The target is a YCII-related domain-containing protein from Mucilaginibacter: MIHASAYKDPHHVMLFFEEITNAANHQQCLTDRVGYYEELKSNGKVVISGNFWNQDKNFVIVSVSNDDELLHIIENDPAIKQNVLELVKAMPF

The starting antibody Fv, numbered sequentially along each chain, is: VH: QVQLVQSGAEVKKPGSSVKVSCKASGIDFRFIIISWVRQAPGQGLEWIGGIDVHYEKTNYNAKFQGRVTITVDKSTTTAYMELSSLRSEDTAVYFCARSNVRSREAVFRVWGQGTTVTVSS VL: DIQMTQSPSSLSASVGDRVTITCKASQSISNYLAWYQQKPGKAPKFLIVAASNRGSGVPDRFSGSGSGTDFTLTISSLQPEDFATYFCQQGYSYPLTFGQGTKLEIK

Computed backbone of the complex, before any changes:
Amino acid sequence: MIHASAYKDPHHVMLFFEEITNAANHQQCLTDRVGYYEELKSNGKVVISGNFWNQDKNFVIVSVSNDDELLHIIENDPAIKQNVLELVKAMPF
Amino acid sequence: QVQLVQSGAEVKKPGSSVKVSCKASGIDFRFIIISWVRQAPGQGLEWIGGIDVHYEKTNYNAKFQGRVTITVDKSTTTAYMELSSLRSEDTAVYFCARSNVRSREAVFRVWGQGTTVTVSS
Amino acid sequence: DIQMTQSPSSLSASVGDRVTITCKASQSISNYLAWYQQKPGKAPKFLIVAASNRGSGVPDRFSGSGSGTDFTLTISSLQPEDFATYFCQQGYSYPLTFGQGTKLEIK
Repeated sequence: MIHASAYKDPHHVMLFFEEITNAANHQQCLTDRVGYYEELKSNGKVVISGNFWNQDKNFVIVSVSNDDELLHIIENDPAIKQNVLELVKAMPF
Repeated sequence: QVQLVQSGAEVKKPGSSVKVSCKASGIDFRFIIISWVRQAPGQGLEWIGGIDVHYEKTNYNAKFQGRVTITVDKSTTTAYMELSSLRSEDTAVYFCARSNVRSREAVFRVWGQGTTVTVSS
Repeated sequence: DIQMTQSPSSLSASVGDRVTITCKASQSISNYLAWYQQKPGKAPKFLIVAASNRGSGVPDRFSGSGSGTDFTLTISSLQPEDFATYFCQQGYSYPLTFGQGTKLEIK
């Protein structure tokens, strides 16, 4: 059985995160998260990461082919795993 | 601002079914888990089950297995819980709540306002 | 199923008091323990995850501790708005289970 969406061209998705807990109190988690996204960036899966200034919003832009790849990135984010951040929106563009 | 808005109060007879809705807004519905928790009058909280919205994969408390069905409608960003073969001890406030997809620990950050279901003859 | 037992079932305290509520799991749940506050007629409100990690916007007077089977919620200086019922919840394994609750009344 072959899934209809198993192979398609990569596209960009902007991921928006908000705090579950005060992220400043989880410095090791945030450090691990920086390393996580830098590794993904070197592998072509992450385009950019950062914060919206003056709104305390966290975002990441990823390059994925389907929702399963997107979920894989989310599920291995240290801040998601530790309930520090939550994914609020995933916006293709 | 994430919100879960539930359907209104229901009065039911024993043996019937009830279906409660939970509309999610302010969050991407694809990547959340919606759970249902009930609270009988003057009592504590009891987890009924939940659904991983993306995979539509359910987990039920064995106490309710066979009488509960949790579903989602992705097009309306709404989750549903249907409880059948109602009895008086099913009288409770029913909450929907959501947690992170794929976190190590299930925790309910956002809750609906609750739906009162009264089962009486 | 993992049973969660809270104590006390209720307590009365004065504004400014330090109160401690305990929660015991019937088997180890690591630190996968959350705390909630519930006021009459309202949905529960998230306070703490991972036994000790205060939710964003939760006052500093709320703290949690513990690991394994024994957990505590402490309110260091009770305020009038803290009058509520408090629940612990294990998030370790299905079925998810809650403590029976601790009703905190202001004297």

Every structure and outcome here comes from computational prediction, and no binding has been measured.

Does heavy His54 to Phe do anything to binding at all? Yes, it is predicted to strengthen it. The histidine rests against target Asp67 and Leu71 and hydrogen-bonds to Asp68. Phenylalanine gives up that bond and lies against all three, which suggests that covering this helix matters more than the polar link. This candidate becomes the running best.

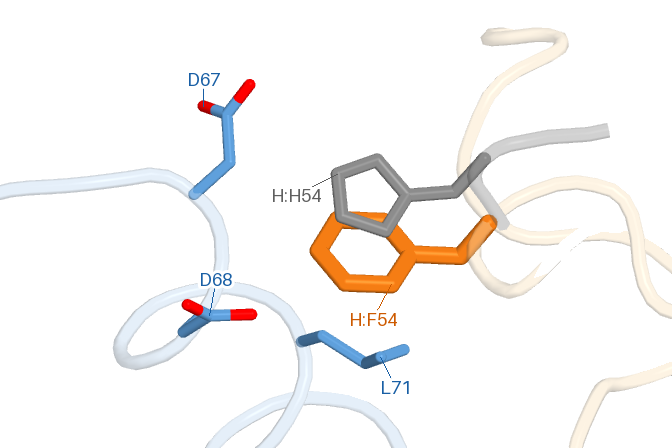
Heavy His54 to Phe, with the old side chain gray, the new one orange, and target Asp67, Asp68 and Leu71 blue. Dashes in these pictures mark polar contacts in a single prediction; the discussion ignores those that don't recur across predictions.

Does heavy Phe31 to Met weaken or strengthen the grip? It greatly weakens the predicted grip. The ring touches target Leu70, Leu71, Ile74 and Leu87, whereas methionine keeps the leucines but misses Ile74. Heavy Asn100 also loses hold of target Ile80. A flexible chain probably fills this hydrophobic patch less well than a broad ring.

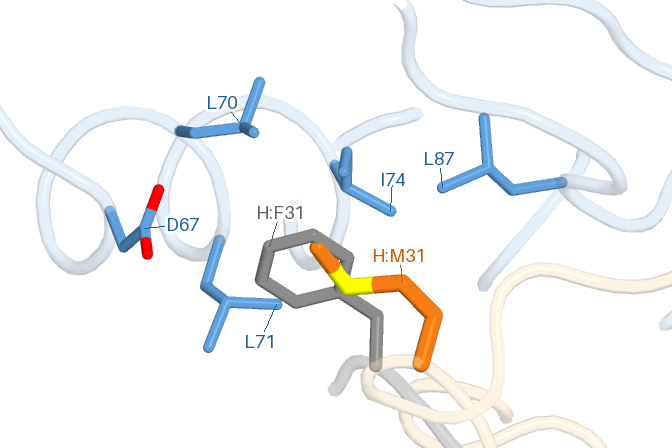
Heavy Phe31 to Met beside target Leu70, Leu71, Ile74 and Leu87.

Does heavy Glu105 to Gln make the binder stick better? No, modelled binding stays roughly where it was. Both residues make a backbone hydrogen bond to target Asn83, which plausibly explains why the side chain's charge matters little. The running best keeps glutamate.

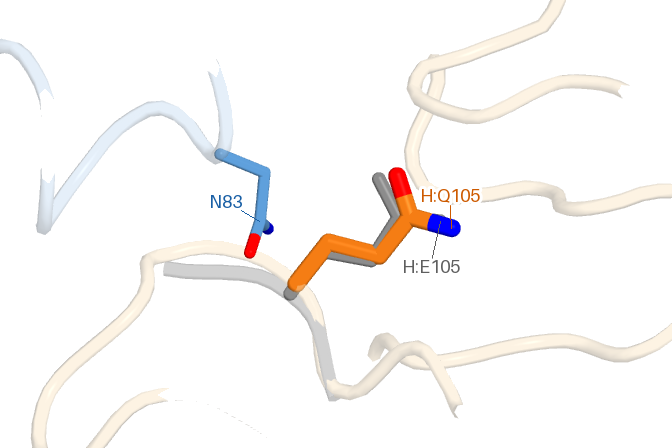
Heavy Glu105 to Gln beside target Asn83.

With heavy Asp28 to Lys, would the binder lose grip? Yes, its grip is expected to loosen sharply. Aspartate pairs backbone to backbone with target Val88, on a strand, while lysine loses that hydrogen bond and leans on target Ala90. Lysine has the same backbone groups, so its side chain presumably shifts the loop.

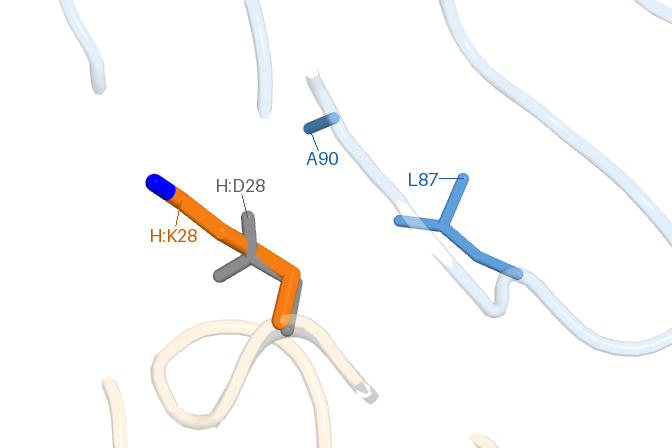
Heavy Asp28 to Lys near target Leu87 and Ala90.

Up, down or flat: where does heavy Arg30 to Ile send binding? Far down, in the prediction. Arginine forms a salt bridge with target Asp67, which the short, uncharged isoleucine hardly reaches. The backbone bond between heavy Asp28 and target Val88 also goes, and new contacts elsewhere do not compensate. The bridge may help position the whole loop.

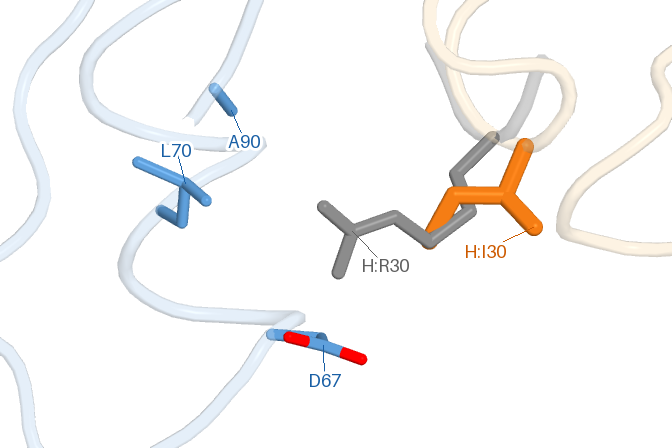
Heavy Arg30 to Ile near target Asp67, Leu70 and Ala90.

Do heavy Gly26 to Met, Phe54 to Asp and Ser103 to Gly together do anything to binding? Yes, they are predicted to weaken it greatly. In the running best, these positions respectively graze target Val88, cover the helix around Asp68, and touch Lys81. The candidate cannot be placed reliably, so its contacts are unknown. Repulsion between the new aspartate and target Asp67 and Asp68 is plausible, but no single mutation can be blamed.

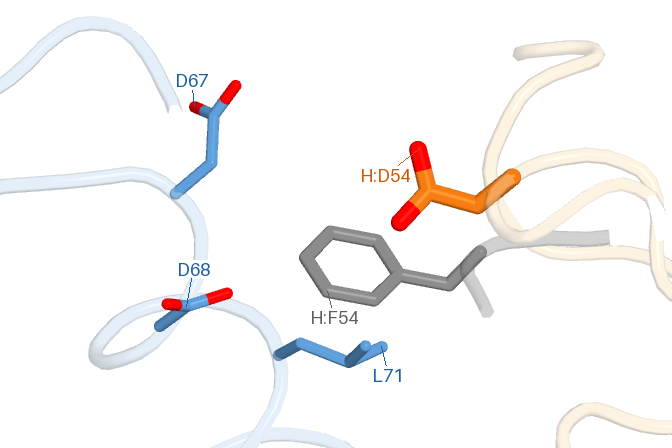
Heavy Phe54 to Asp with target Asp67, Asp68 and Leu71.

Would you say heavy Phe54 to Asn weakens or strengthens the grip? It weakens the computed grip severely. Where phenylalanine spans target Asp67, Asp68 and Leu71, asparagine only brushes Leu71, and heavy Asn100 lets go of target Ile80. Asparagine is uncharged, so losing the ring seems costly even without repulsion.

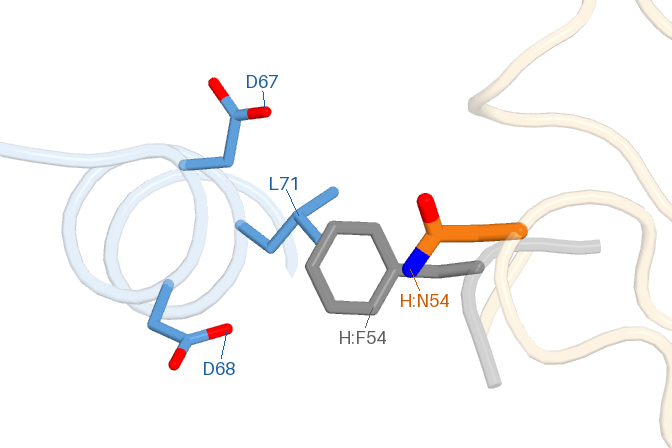
Heavy Phe54 to Asn beside target Asp67, Asp68 and Leu71.

In your view, does light Val49 to Ser make the binder stick better? No, it makes predicted binding worse. This framework valine sits against target Asn83, while the smaller, polar serine only skims Asn83 and Thr21. Light Asn53 gains contact with target Thr21, but apparently cannot replace the valine's bulk.

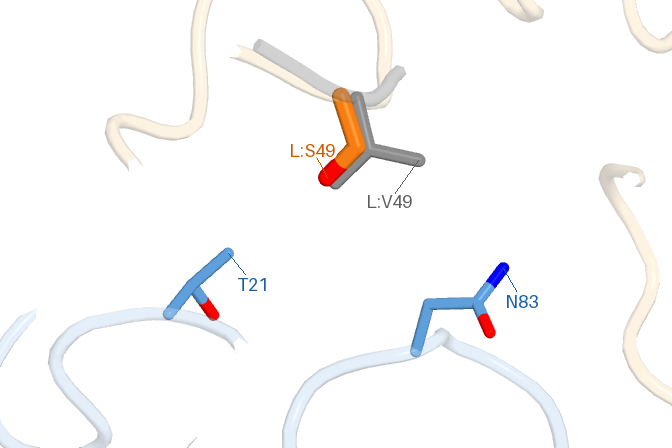
Light Val49 to Ser near target Thr21 and Asn83.

If we change heavy Arg109 to Ile, does the binder lose grip? No, its modelled grip tightens. Arginine forms a salt bridge with target Glu86, hydrogen-bonds to the backbone of Glu19 and touches Ile20. Isoleucine keeps only Ile20, so the contacts alone do not explain the gain. Perhaps a hydrophobic neighbour suits Ile20, with heavy Arg98 already pairing with target Glu86. The mutation joins heavy Phe54 in the running best.

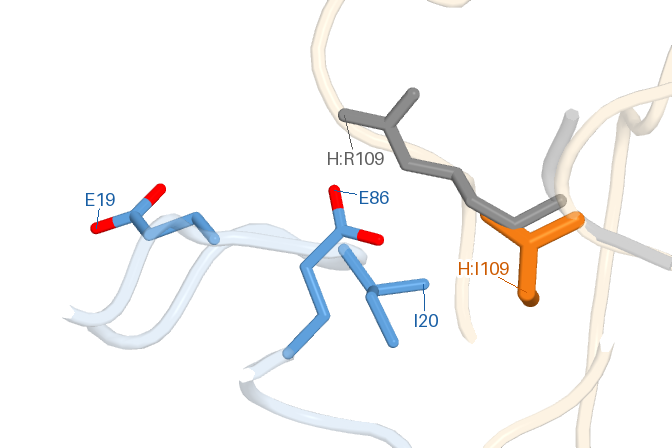
Heavy Arg109 to Ile with target Glu19, Ile20 and Glu86.

Up, down or flat for heavy Ile27 to Thr, Phe31 to His and Glu56 to Gly together? Far down, by prediction. Beforehand, heavy Ile27 grazes the target strand from Glu86 to Val88, heavy Phe31 fills the hydrophobic patch, and heavy Glu56 has no lasting contact. No dependable arrangement emerges for the candidate. A polar histidine may suit that patch poorly, though the other two mutations could contribute.

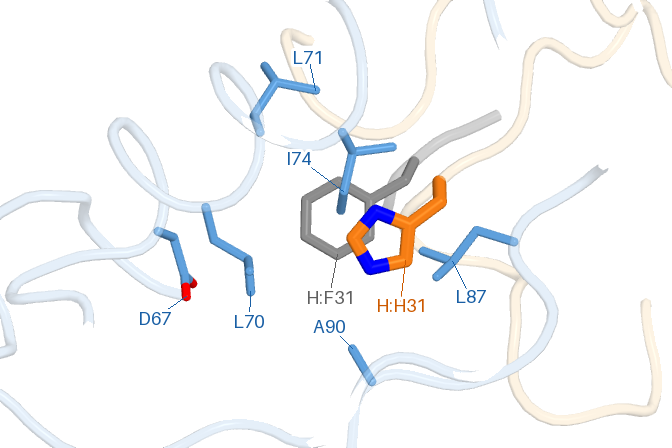
Heavy Phe31 to His, laid onto the running best's pose, with target Leu70, Leu71, Ile74 and Leu87.

Does heavy Val101 to Thr, combined with light Gly55 to Val and Ser56 to Phe, do anything to binding? Not really, the predicted effect is neutral. Heavy position 101 eases off target Leu71, and light position 55 remains at the fringe of target Ile20 and Thr21. Light Phe56 keeps serine's backbone bond to target Ile20 and adds contact with Glu19. Small gains and losses may cancel, and none of these mutations is kept.

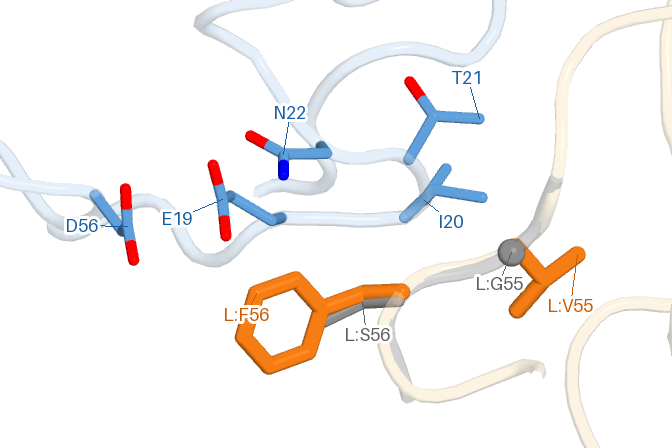
Light Ser56 to Phe and Gly55 to Val near target Glu19, Ile20 and Thr21.

Does heavy Phe31 to Tyr, with light Asn53 to Pro and Ser56 to Gly, weaken or strengthen the grip? It is expected to weaken it drastically. In the running best, heavy Phe31 sits in the hydrophobic patch, light Asn53 touches target Thr21 and His26, and light Ser56 bonds to the backbone of target Ile20. The candidate's placement is too uncertain to read. Burying a hydroxyl or reshaping the light loop could each hurt, and we cannot separate them.

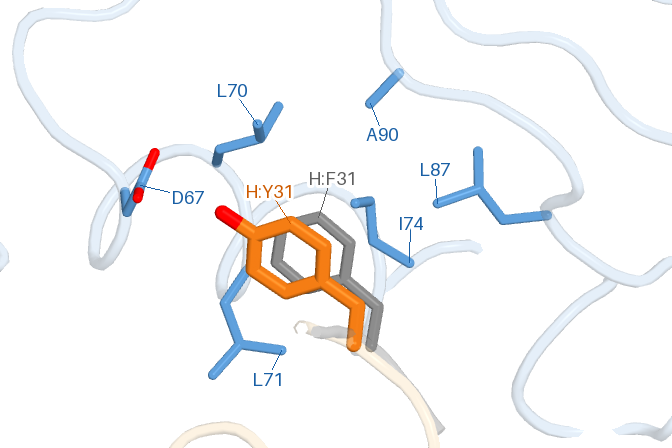
Heavy Phe31 to Tyr, laid onto the running best's pose, with target Leu70, Leu71, Ile74 and Leu87.

Do heavy Phe54 to Ile and Arg104 to Val, with light Asn53 to Ser, make the binder stick better? No, computed binding is far worse. Isoleucine keeps target Leu71 but loses Asp67 and Asp68, and valine gives up arginine's contact and backbone bond with target Lys81. The serine still touches target Thr21 and now hydrogen-bonds to His26. Heavy Arg30 also loses its salt bridge, so the damage may have several sources.

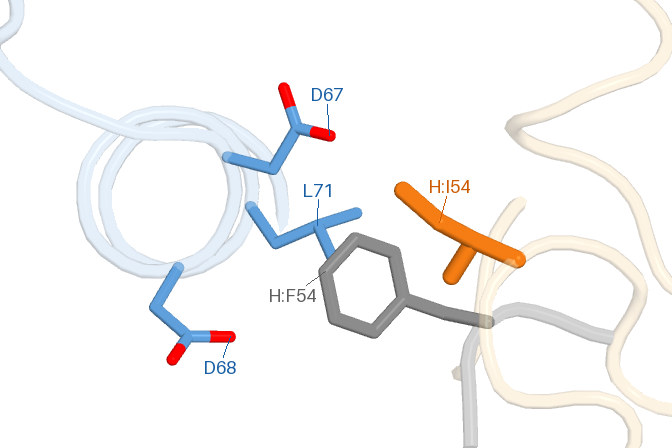
Heavy Phe54 to Ile beside target Asp67, Asp68 and Leu71.

With heavy Arg98 to Lys and Arg104 to Glu, plus light Asn53 to Ser, would the binder lose grip? No, its predicted grip tightens. Lysine preserves the salt bridge with target Glu86, and serine keeps target Thr21 while releasing His26. Glutamate retains the contact and backbone bond with target Lys81, without placing a positive charge beside it. Relief of that repulsion is a likely contributor, though it is not tested alone. All three mutations enter the running best.

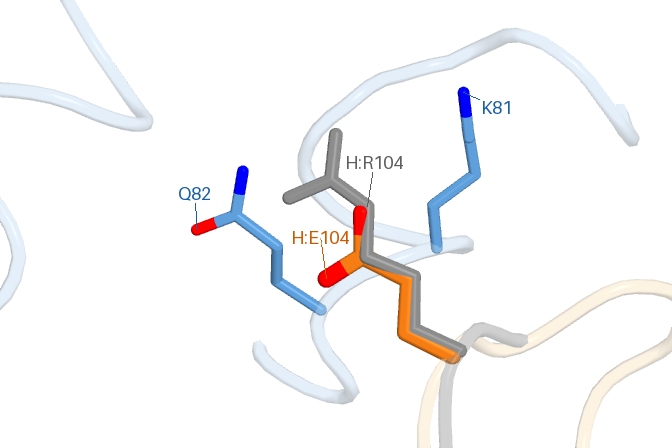
Heavy Arg104 to Glu beside target Lys81 and Gln82.

Up, down or flat: how does heavy Val53 to Thr affect binding? Flat, as modelled. Neither side chain makes lasting contact with the target, which probably explains the indifference. Heavy Asp28 gains a hydrogen bond to the backbone of target Ala90 without evident benefit, and valine stays.

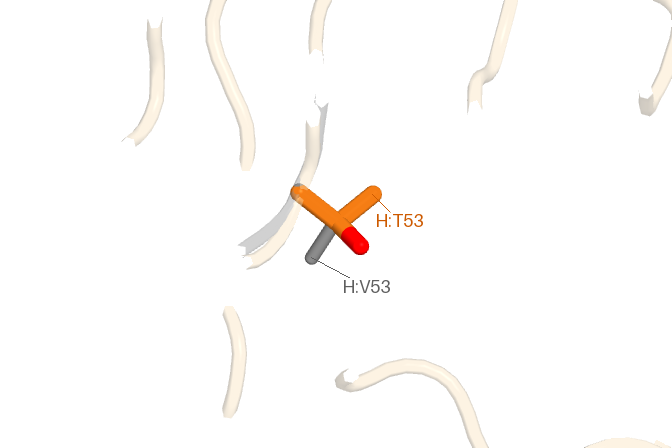
Heavy Val53 to Thr, with no target residue close enough to be drawn.

The overall best carries heavy His54 to Phe, Arg98 to Lys, Arg104 to Glu and Arg109 to Ile, with light Asn53 to Ser. It is predicted to bind far better than the start, and its sequence is: VH: QVQLVQSGAEVKKPGSSVKVSCKASGIDFRFIIISWVRQAPGQGLEWIGGIDVFYEKTNYNAKFQGRVTITVDKSTTTAYMELSSLRSEDTAVYFCAKSNVRSEEAVFIVWGQGTTVTVSS VL: DIQMTQSPSSLSASVGDRVTITCKASQSISNYLAWYQQKPGKAPKFLIVAASSRGSGVPDRFSGSGSGTDFTLTISSLQPEDFATYFCQQGYSYPLTFGQGTKLEIK

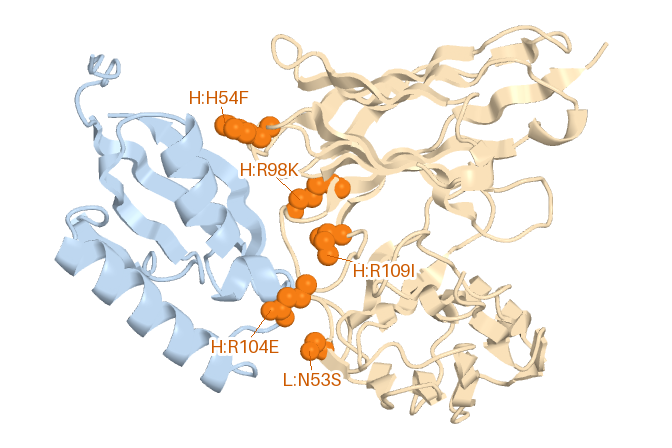
The whole final complex, with the target pale blue, the binder pale orange, and side chains that differ from the start as orange spheres.

So what does this target want from a binder? The predictions favor phenylalanine at heavy 31, against target Leu70, Leu71, Ile74 and Leu87, and another at heavy 54, across target Asp67, Asp68 and Leu71. They favor positive charges at heavy 30 and 98, facing target Asp67 and Glu86, and aspartate at heavy 28, with its backbone paired to target Val88. Compact hydrophobic residues suit heavy 109 and light 49. In the best model, heavy Asn100 hydrogen-bonds to target Ile80, Asn83 and Leu85, while a glutamate at heavy 104 meets target Lys81. The predictions argue against trading either ring for a smaller or more polar side chain, putting lysine at heavy 28, or breaking the salt bridge to target Asp67, and more tentatively against a positive charge beside target Lys81.